How does a small protein grip a largely helical surface where greasy side chains lie among acidic and other polar groups? Covering the greasy parts sheds water, but each polar group covered along with them needs a new partner. This is the problem a site on a DUF4375 domain-containing protein poses for our minibinder.

The target: MDDADEIWNRATRGGGNAPREGDIALAASLAFHGLAMNGGVLHAFEVLSEEELSRARNGFVWLALPEVARFMEDTAQQIGDTDMEDEDAADALEESADDSYEHALPSDQALEDAFRRQLAERPEAFHPA

The starting binder: MFKPKFFSPILASQIINEVEGDKLAAEFRKLDEEEQIKLFKEIIKENPEKLKGSKFAQYVLKL

Computed backbone of the complex, before any changes:
């Protein structure tokens, strides 16, 4: 297992005991991504706190994925504008949010590539493996 | 109701990390997608109780 794999695996568990700027960004972004892929975007917004959502958004900015960060901001607005007790409105939002996320982050490779670029350019931003 | 639309190697790797460990998760990430789907199906079949409620796992079994 190489250093990039160790850093990535550590981030799936929260980024470690002494996380640096890159560890924090990656861990927060992966927390959102994992929930979104496993239960959908609206599920991720329900499970994560405001502070965790803010860290994920900032993490995507740090990873140079501004379209994902914009998606999160737009989606938070749409959730606030939607009567979630209206089942049809909630279902429509769920479908559109998942489609929008796929557009903003078209593949898992895009997220991994963003990480590897930052690790190559700024290795000191991550705690040593 | 949430319906997965594509195979997520990141989510699959996170699940493998949780149920098997860091080493297998890292090896999984090096496989091509066809091999990843094949291996993840085996992981699902070996861990039915841990993954029985996963919409993602149900989706992958049908690929």
């Amino acid at each position: 297992m190489d250093d990039a794999d160790e850093i990535w695996n550590r981030a799936t568990r929260g980024g470690g005991n002494a996380p640096r700027e890159g560890d924090i960004a990656l861990a927060a972004s992966l927390a959102f991504h994992g929930l979104a892929m496993n239960g959908g975007v609206l599920h991720a917004f329900e499970v994560l706190s405001e502070e965790e959502l803010s860290r994920a958004r900032n993490g995507f900015v740090w990873l140079a994925l501004p379209e994902v960060a914009r998606f999160m901001e737009d989606t938070a607005q749409q959730i606030g504008d939607t009567d979630m007790e209206d089942e049809d409105a909630a279902d429509a939002l769920e479908e559109s949010a998942d489609d929008s996320y796929e557009h903003a982050l078209p593949s898992d490779q895009a997220l991994e590539d963003a990480f590897r670029r930052q690790l190559a350019e700024r290795p000191e931003a991550f705690h040593p493996a | 109701m949430f319906k997965p639309k594509f195979f997520s190697p990141i989510l699959a790797s996170q699940i493998i990390n949780e149920v098997e460990g860091d080493k297998l998760a890292a090896e999984f990430r090096k496989l091509d997608e066809e091999e990843q789907i094949k291996l993840f199906k085996e992981i699902i079949k070996e861990n039915p109780e841990k993954l029985k409620g996963s919409k993602f796992a149900q989706y992958v079994l049908k690929l």

Every complex here is a computed model, and every outcome is a prediction drawn from such models, not a measurement. Each variant is made from and compared with the working design, initially the starting binder. Swaps always name binder residues.

Binder Asp22 forms a salt bridge with target Arg13 and rests against target Met1 and Asn9, while binder Ser54 grazes target Asn38. Up, down or flat: where do Asp22→Ser and Ser54→Gln send binding?

Result: Sharply down, by prediction. No reliable bound arrangement emerges. The lost charge pair is a plausible cause, though the swaps are not tested separately.

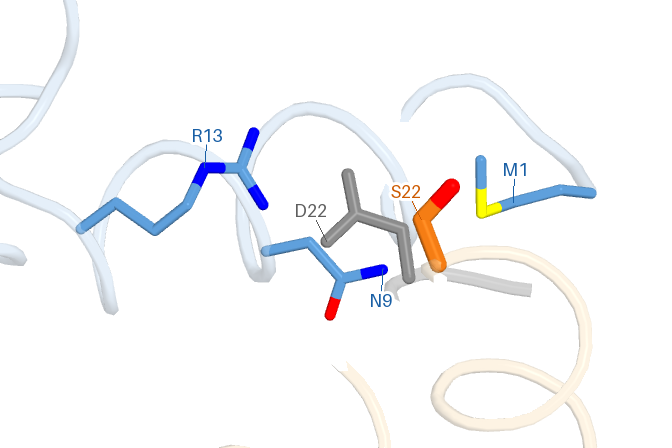
Asp22→Ser, with the old side chain gray, the new one orange, and target Met1, Asn9 and Arg13 blue. Dashes in these pictures mark polar contacts in a single prediction; the text counts only contacts that most of the models share.

Binder Phe2 lies across target Met37 through Gly40 and Asp98, and binder Leu11 meets target Met37 and Asn38. Does combining Phe2→Arg with Leu11→Ser favor or disfavor binding?

Result: It strongly disfavors predicted binding, leaving the binder's placement uncertain. Two polar replacements probably remove too much nonpolar cover from this patch.

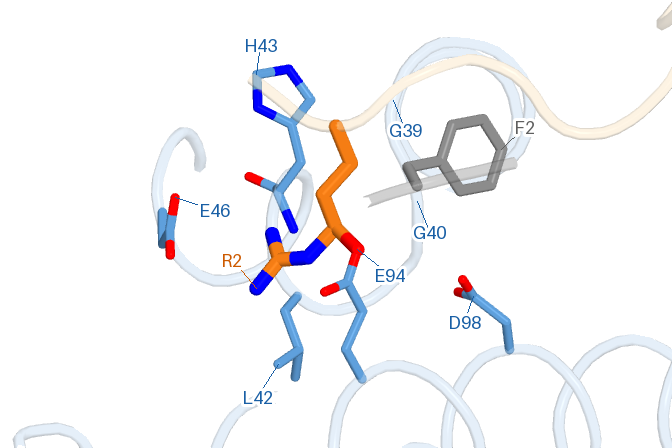
Phe2→Arg near target Gly39, Gly40, Glu94 and Asp98.

In the binder's first helix, Ile10 nestles among target Trp8, His33, Asp108 and Leu111. What should we expect from Ile10→Thr together with Phe2→His, at the ring beside the target's glycines?

Result: Diminished binding is expected, with no dependable picture of the contacts. Both replacements are smaller and more polar, so either could weaken the packing.

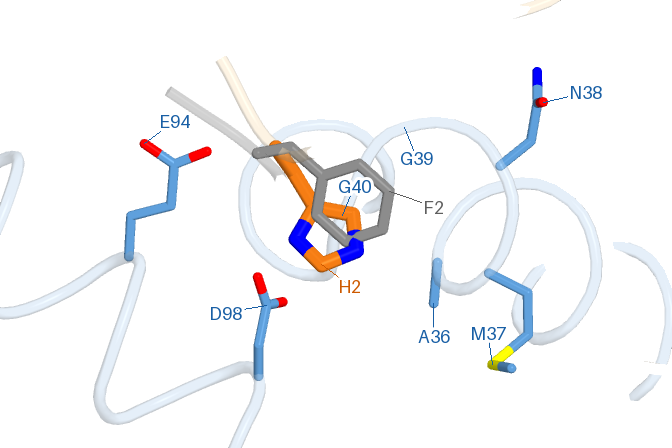
Phe2→His beside target Met37 through Gly40 and Asp98.

The backbones of binder Met1 and Phe2 both hydrogen-bond to target Glu94. Can you tell how binding shifts, if at all, with Met1→Ser and Phe2→Tyr?

Result: It shifts far upward in the model, and both swaps enter the working design. Binder Tyr2 keeps the ring's contacts and adds a hydrogen bond to the backbone of target Met37. The bonds to target Glu94 persist, and binder Asn17 gains one to target Asn9. The added hydroxyl is an appealing explanation, but cannot take sole credit.

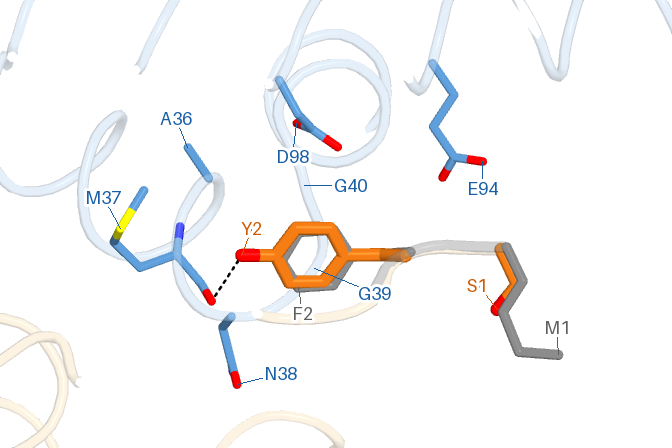
Phe2→Tyr and Met1→Ser with target Met37 through Gly40, Glu94 and Asp98.

Just before the binder's first helix, Ser8 touches target Met37 and hydrogen-bonds to target Asp108. Is binding up, down or flat after Ser8→Gly?

Result: Predicted binding is far down, and the complex is poorly defined. Glycine has no hydroxyl to offer the acid, and may also loosen the loop.

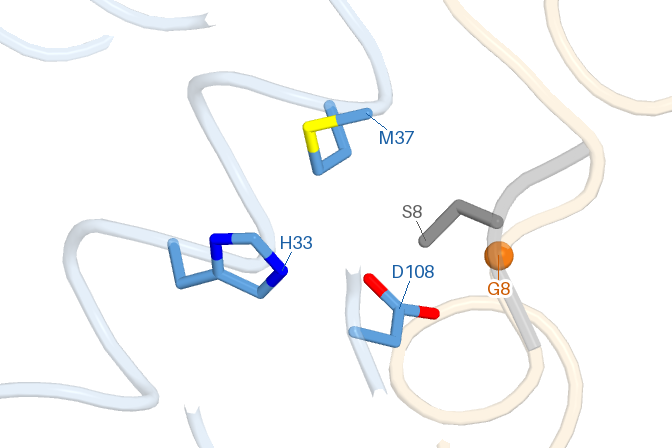
Ser8→Gly among target His33, Met37 and Asp108.

Phe56, in the binder's fourth helix, only brushes target Met37 and Asn38. Does Phe56→Asn help or hinder binding?

Result: It greatly hinders modelled binding, and no trustworthy complex forms. Such faint contacts do not explain this; perhaps the ring supports the binder's own fold.

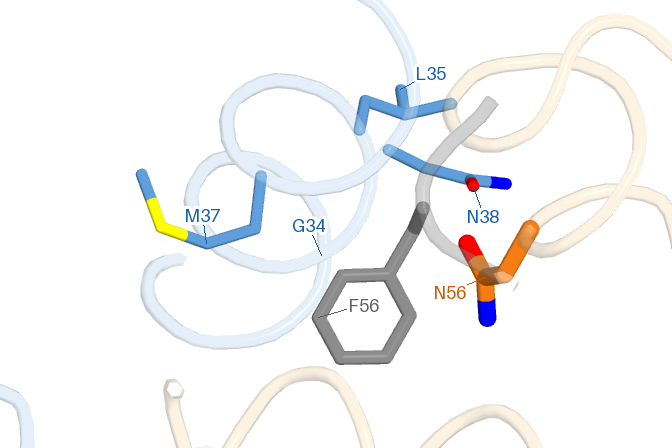
Phe56→Asn, overlaid on the earlier design's pose, near target Met37 and Asn38.

Gln14, in the binder's first helix, lies against target Thr12 and hydrogen-bonds to the backbone of target Leu30. What is the expected outcome of Gln14→Met?

Result: The prediction is improved binding, so Met14 joins the working design. It gives up the hydrogen bond and packs against target Leu30. A flexible nonpolar chain seems to suit that leucine better than an amide, which is costly to strip of water.

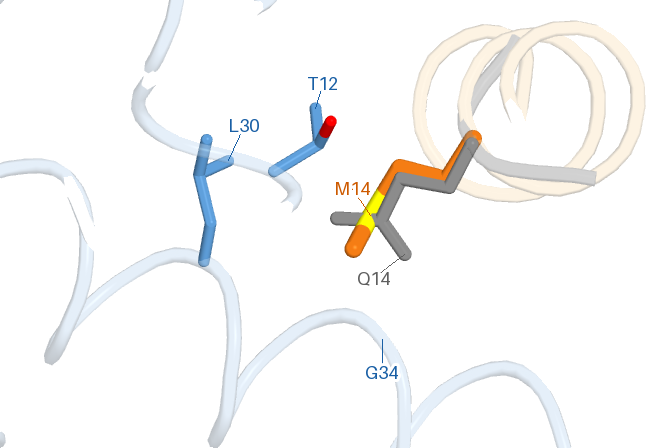
Gln14→Met with target Thr12, Leu30 and Gly34.

Return to binder Ser8, partner of target Asp108, and add binder Lys23, which scarcely reaches target Met1. How does binding shift, if at all, with Ser8→Arg and Lys23→Ile?

Result: The prediction shifts steeply downward, without a clear docking position. Arginine might seem a match for an acid, but this result and the glycine one suggest a need for a small hydrogen-bonding group. The second swap may also contribute.

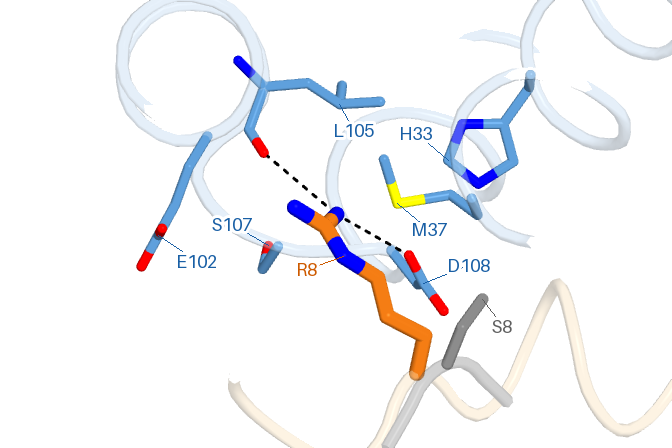
Ser8→Arg near target His33, Met37, Glu102 and Asp108.

Asp22, in the binder's second helix, pairs with target Arg13 and contacts target Met1 and Asn9. Up, down or flat for Asp22→Thr alone?

Result: Down by a wide computed margin. Binder Thr22 retains only the contact with target Met1, and binder Asn17 loses its bond to target Asn9. A neutral hydroxyl apparently cannot replace the carboxylate, consistent with the earlier serine variant.

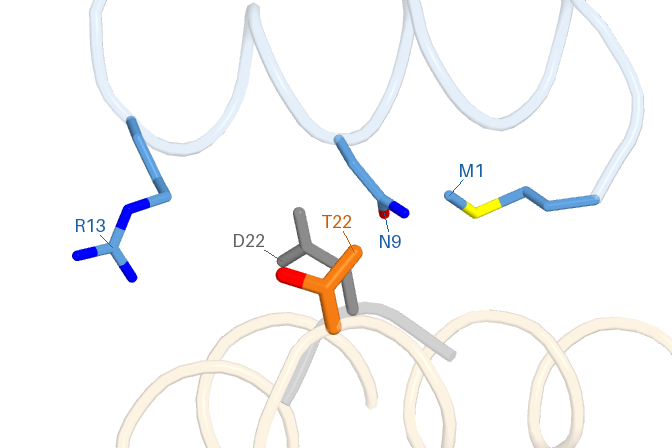
Asp22→Thr beside target Met1, Asn9 and Arg13.

Binder Leu11 sits against target Met37 and Asn38. Would you say Leu11→Trp favors or disfavors binding?

Result: It heavily disfavors binding in the model, which cannot place the binder with confidence. Tryptophan is hydrophobic too, but is likely too bulky for this space.

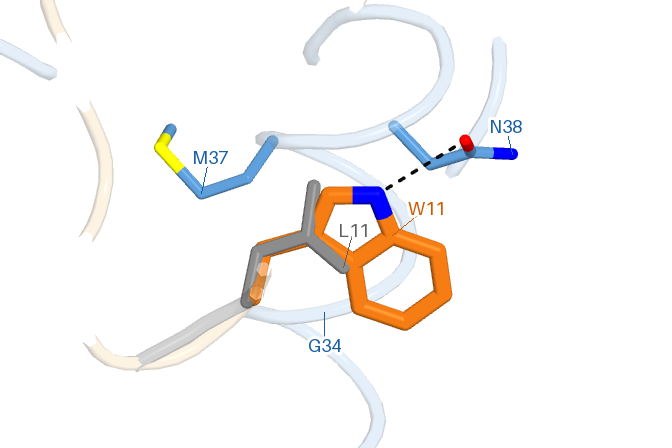
Leu11→Trp with target Gly34, Met37 and Asn38.

Binder Met14 leans on target Leu30, while binder Ala25 just skims target Asn9. What do you expect of Met14→Gln with Ala25→Met?

Result: Much diminished binding is predicted. Binder Gln14 recovers its former contacts, and binder Met25 reaches target Asn9 and Thr12. Among other rearrangements, binder Arg29 gains a salt bridge to target Glu112, while binder Asn17 loses its bond to target Asn9. Undoing a helpful swap likely explains part of the loss, which the new contacts fail to offset.

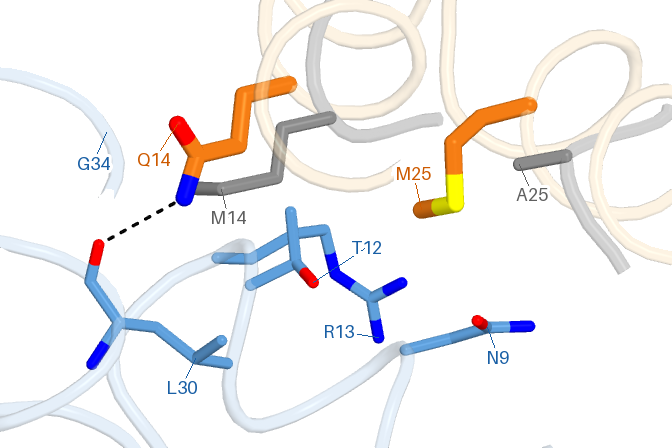
Met14→Gln and Ala25→Met with target Asn9, Thr12, Arg13 and Leu30.

Binder Arg29 forms a salt bridge with target Asp5, lies on target Trp8 and hydrogen-bonds to target Asn9. Can you say whether binding shifts with Arg29→Val plus Leu11→Gln, at the leucine covering target Met37?

Result: It is predicted to shift far downward, with no settled interface. Valine cannot make arginine's polar links, and glutamine puts an amide against methionine; either could be responsible.

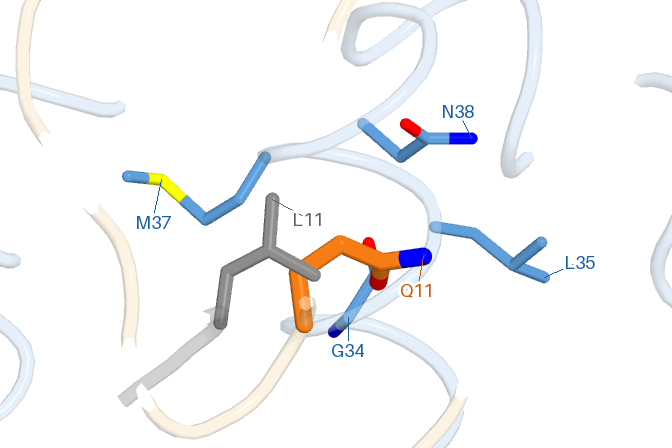
Leu11→Gln near target Gly34, Leu35, Met37 and Asn38.

Binder Ser1 hydrogen-bonds to target Glu94, and binder Ala26 touches target Met1 and Asp5. With Ser1→Arg and Ala26→Thr, is binding up, down or flat?

Result: About flat in the prediction, so the working design stands. Binder Arg1 only grazes target Asp91 and Glu94. Binder Thr26 adds a hydrogen bond to target Asn9, while binder Asp22 loses its own, along with its contact to target Met1. Gains and losses may cancel.

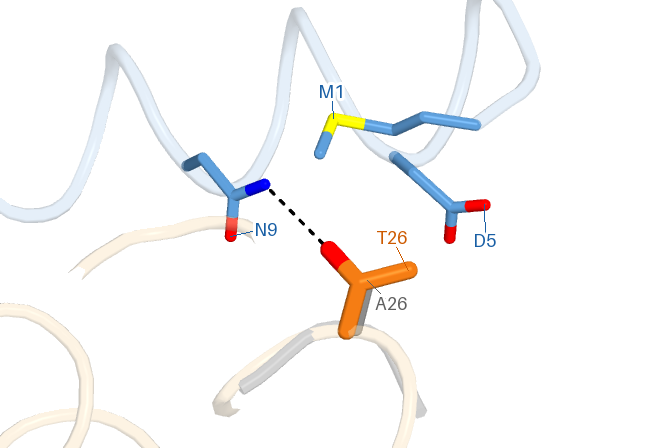
Ala26→Thr beside target Met1, Asp5 and Asn9.

In the binder's opening loop, Phe6 rests on target Met37 and Glu102. Does Phe6→Glu favor or disfavor binding when joined by Ser54→Tyr, at the fringe of target Asn38?

Result: It does neither appreciably in the model, and neither swap is kept. Binder Glu6 faces the like charge of target Glu102, and binder Tyr2 loses hold of target Met37. Binder Tyr54 hardly touches the target, but its neighbors Lys55 and Phe56 gain backbone hydrogen bonds to target Asn38, possibly compensating.

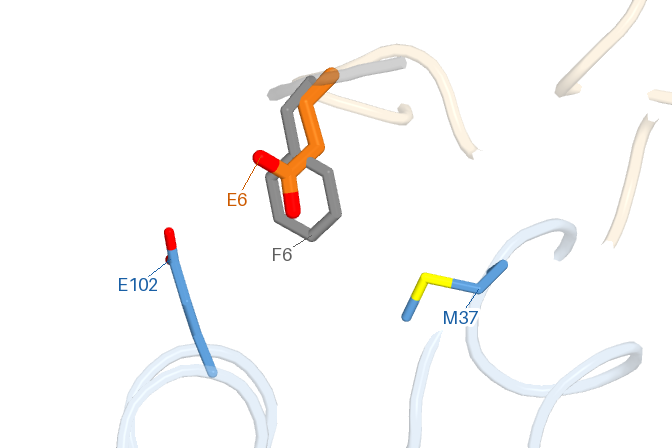
Phe6→Glu with target Met37 and Glu102.

Binder Lys5 pairs with target Asp99, and binder Ile10 contacts target Trp8, His33, Asp108, Leu111 and now Glu112. What is the likely outcome of Lys5→Gln with Ile10→Lys?

Result: Predicted binding is much weaker, with no convincing fit. One swap removes a salt bridge partner, and the other may bury a charge among nonpolar groups, despite the acids nearby.

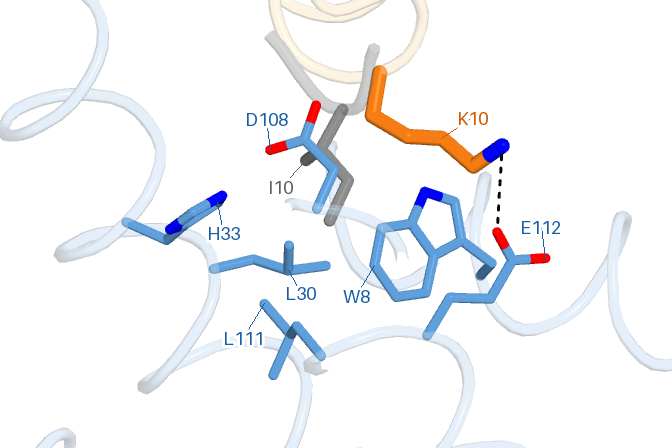
Ile10→Lys among target Trp8, His33, Asp108, Leu111 and Glu112.

Binder Ser1 bonds to target Glu94, and binder Met14 covers target Leu30. Which way, if any, does binding shift with Ser1→Lys and Met14→Tyr?

Result: Far downward, as computed, and the new contacts are unresolved. Since a variant with arginine at binder position 1 is tolerated, suspicion falls on the rigid tyrosine ring, though this pairing cannot prove it.

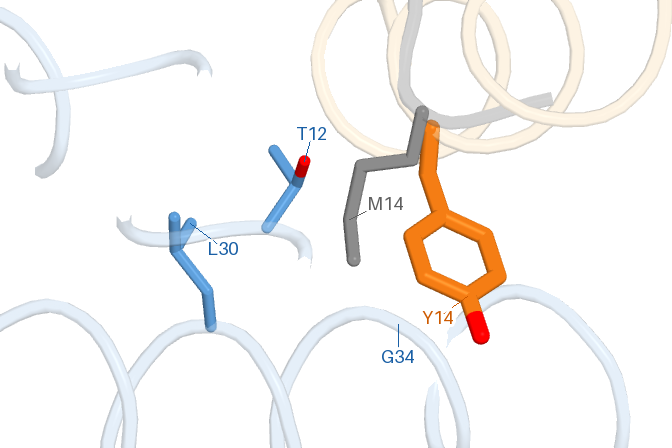
Met14→Tyr, overlaid on the earlier design's pose, near target Thr12, Leu30 and Gly34.

Binder Tyr2 hydrogen-bonds to the backbone of target Met37, and binder Ser54 lightly touches target Asn38. Up, down or flat for Tyr2→Phe with Ser54→Tyr?

Result: Roughly flat, by prediction, and the working design stays. Binder Phe2 loses target Met37 but keeps its other packing. Binder Tyr54 and Phe56 settle against target Asn38, and the backbone bonds from binder Lys55 and Phe56 reappear. Both Tyr54 variants show these bonds, so that swap may be masking a cost.

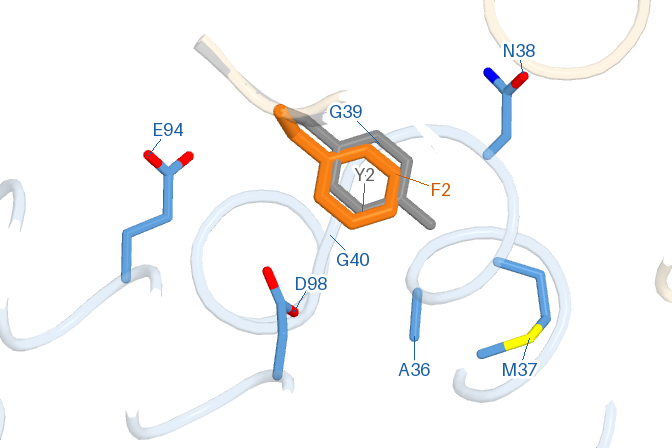
Tyr2→Phe beside target Met37 through Gly40 and Asp98.

Pro9 begins the binder's first helix against target Asp108, which also hydrogen-bonds to the backbone of binder Ile10. Do Pro9→Asn and Ile10→Lys favor or disfavor binding?

Result: They strongly disfavor predicted binding, and no credible arrangement appears. Lysine at binder position 10 is again a suspect, although losing proline may also unsettle the start of the helix.

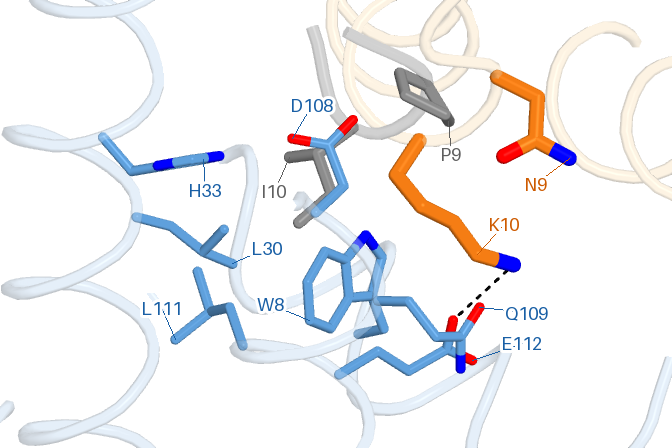
Ile10→Lys and Pro9→Asn with target Trp8, His33, Asp108 and Leu111.

The best design overall carries Met1→Ser, Phe2→Tyr and Gln14→Met, and is predicted to bind far better than the start.

Its sequence: SYKPKFFSPILASMIINEVEGDKLAAEFRKLDEEEQIKLFKEIIKENPEKLKGSKFAQYVLKL

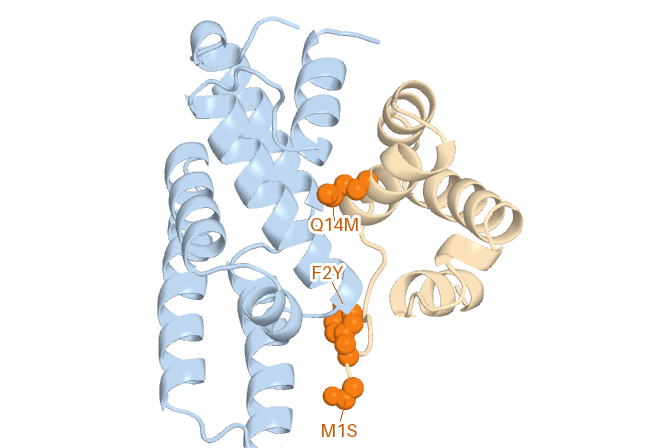
The final complex, target pale blue and binder pale orange, with side chains that differ from the start as orange spheres.

So what does this target want? The predictions favor well-sized nonpolar side chains along the binder's first helix: Ile10 against target Trp8 and Leu111, Leu11 against target Met37, and Met14 against target Leu30. At binder position 2 they favor tyrosine or phenylalanine over target Gly39 and Gly40, with tyrosine adding a bond to the target's backbone.

Around this packing, they favor matched polar partners, most clearly binder Ser8 for target Asp108 and binder Asp22 for target Arg13. Binder Lys5 and Arg29 answer target Asp99 and Asp5, although neither is tested alone. Binder Phe56 appears worth keeping despite its slight contact.

In the binder, the predictions argue against glycine at position 8, a bulky ring at 11 and loss of the acid at 22. Less directly, paired swaps warn against polar or charged side chains at 10 and 11, arginine at 2 or 8, and tyrosine at 14. Acidic as this site is, the models reward local fit, and no variant that introduces lysine or arginine improves predicted binding.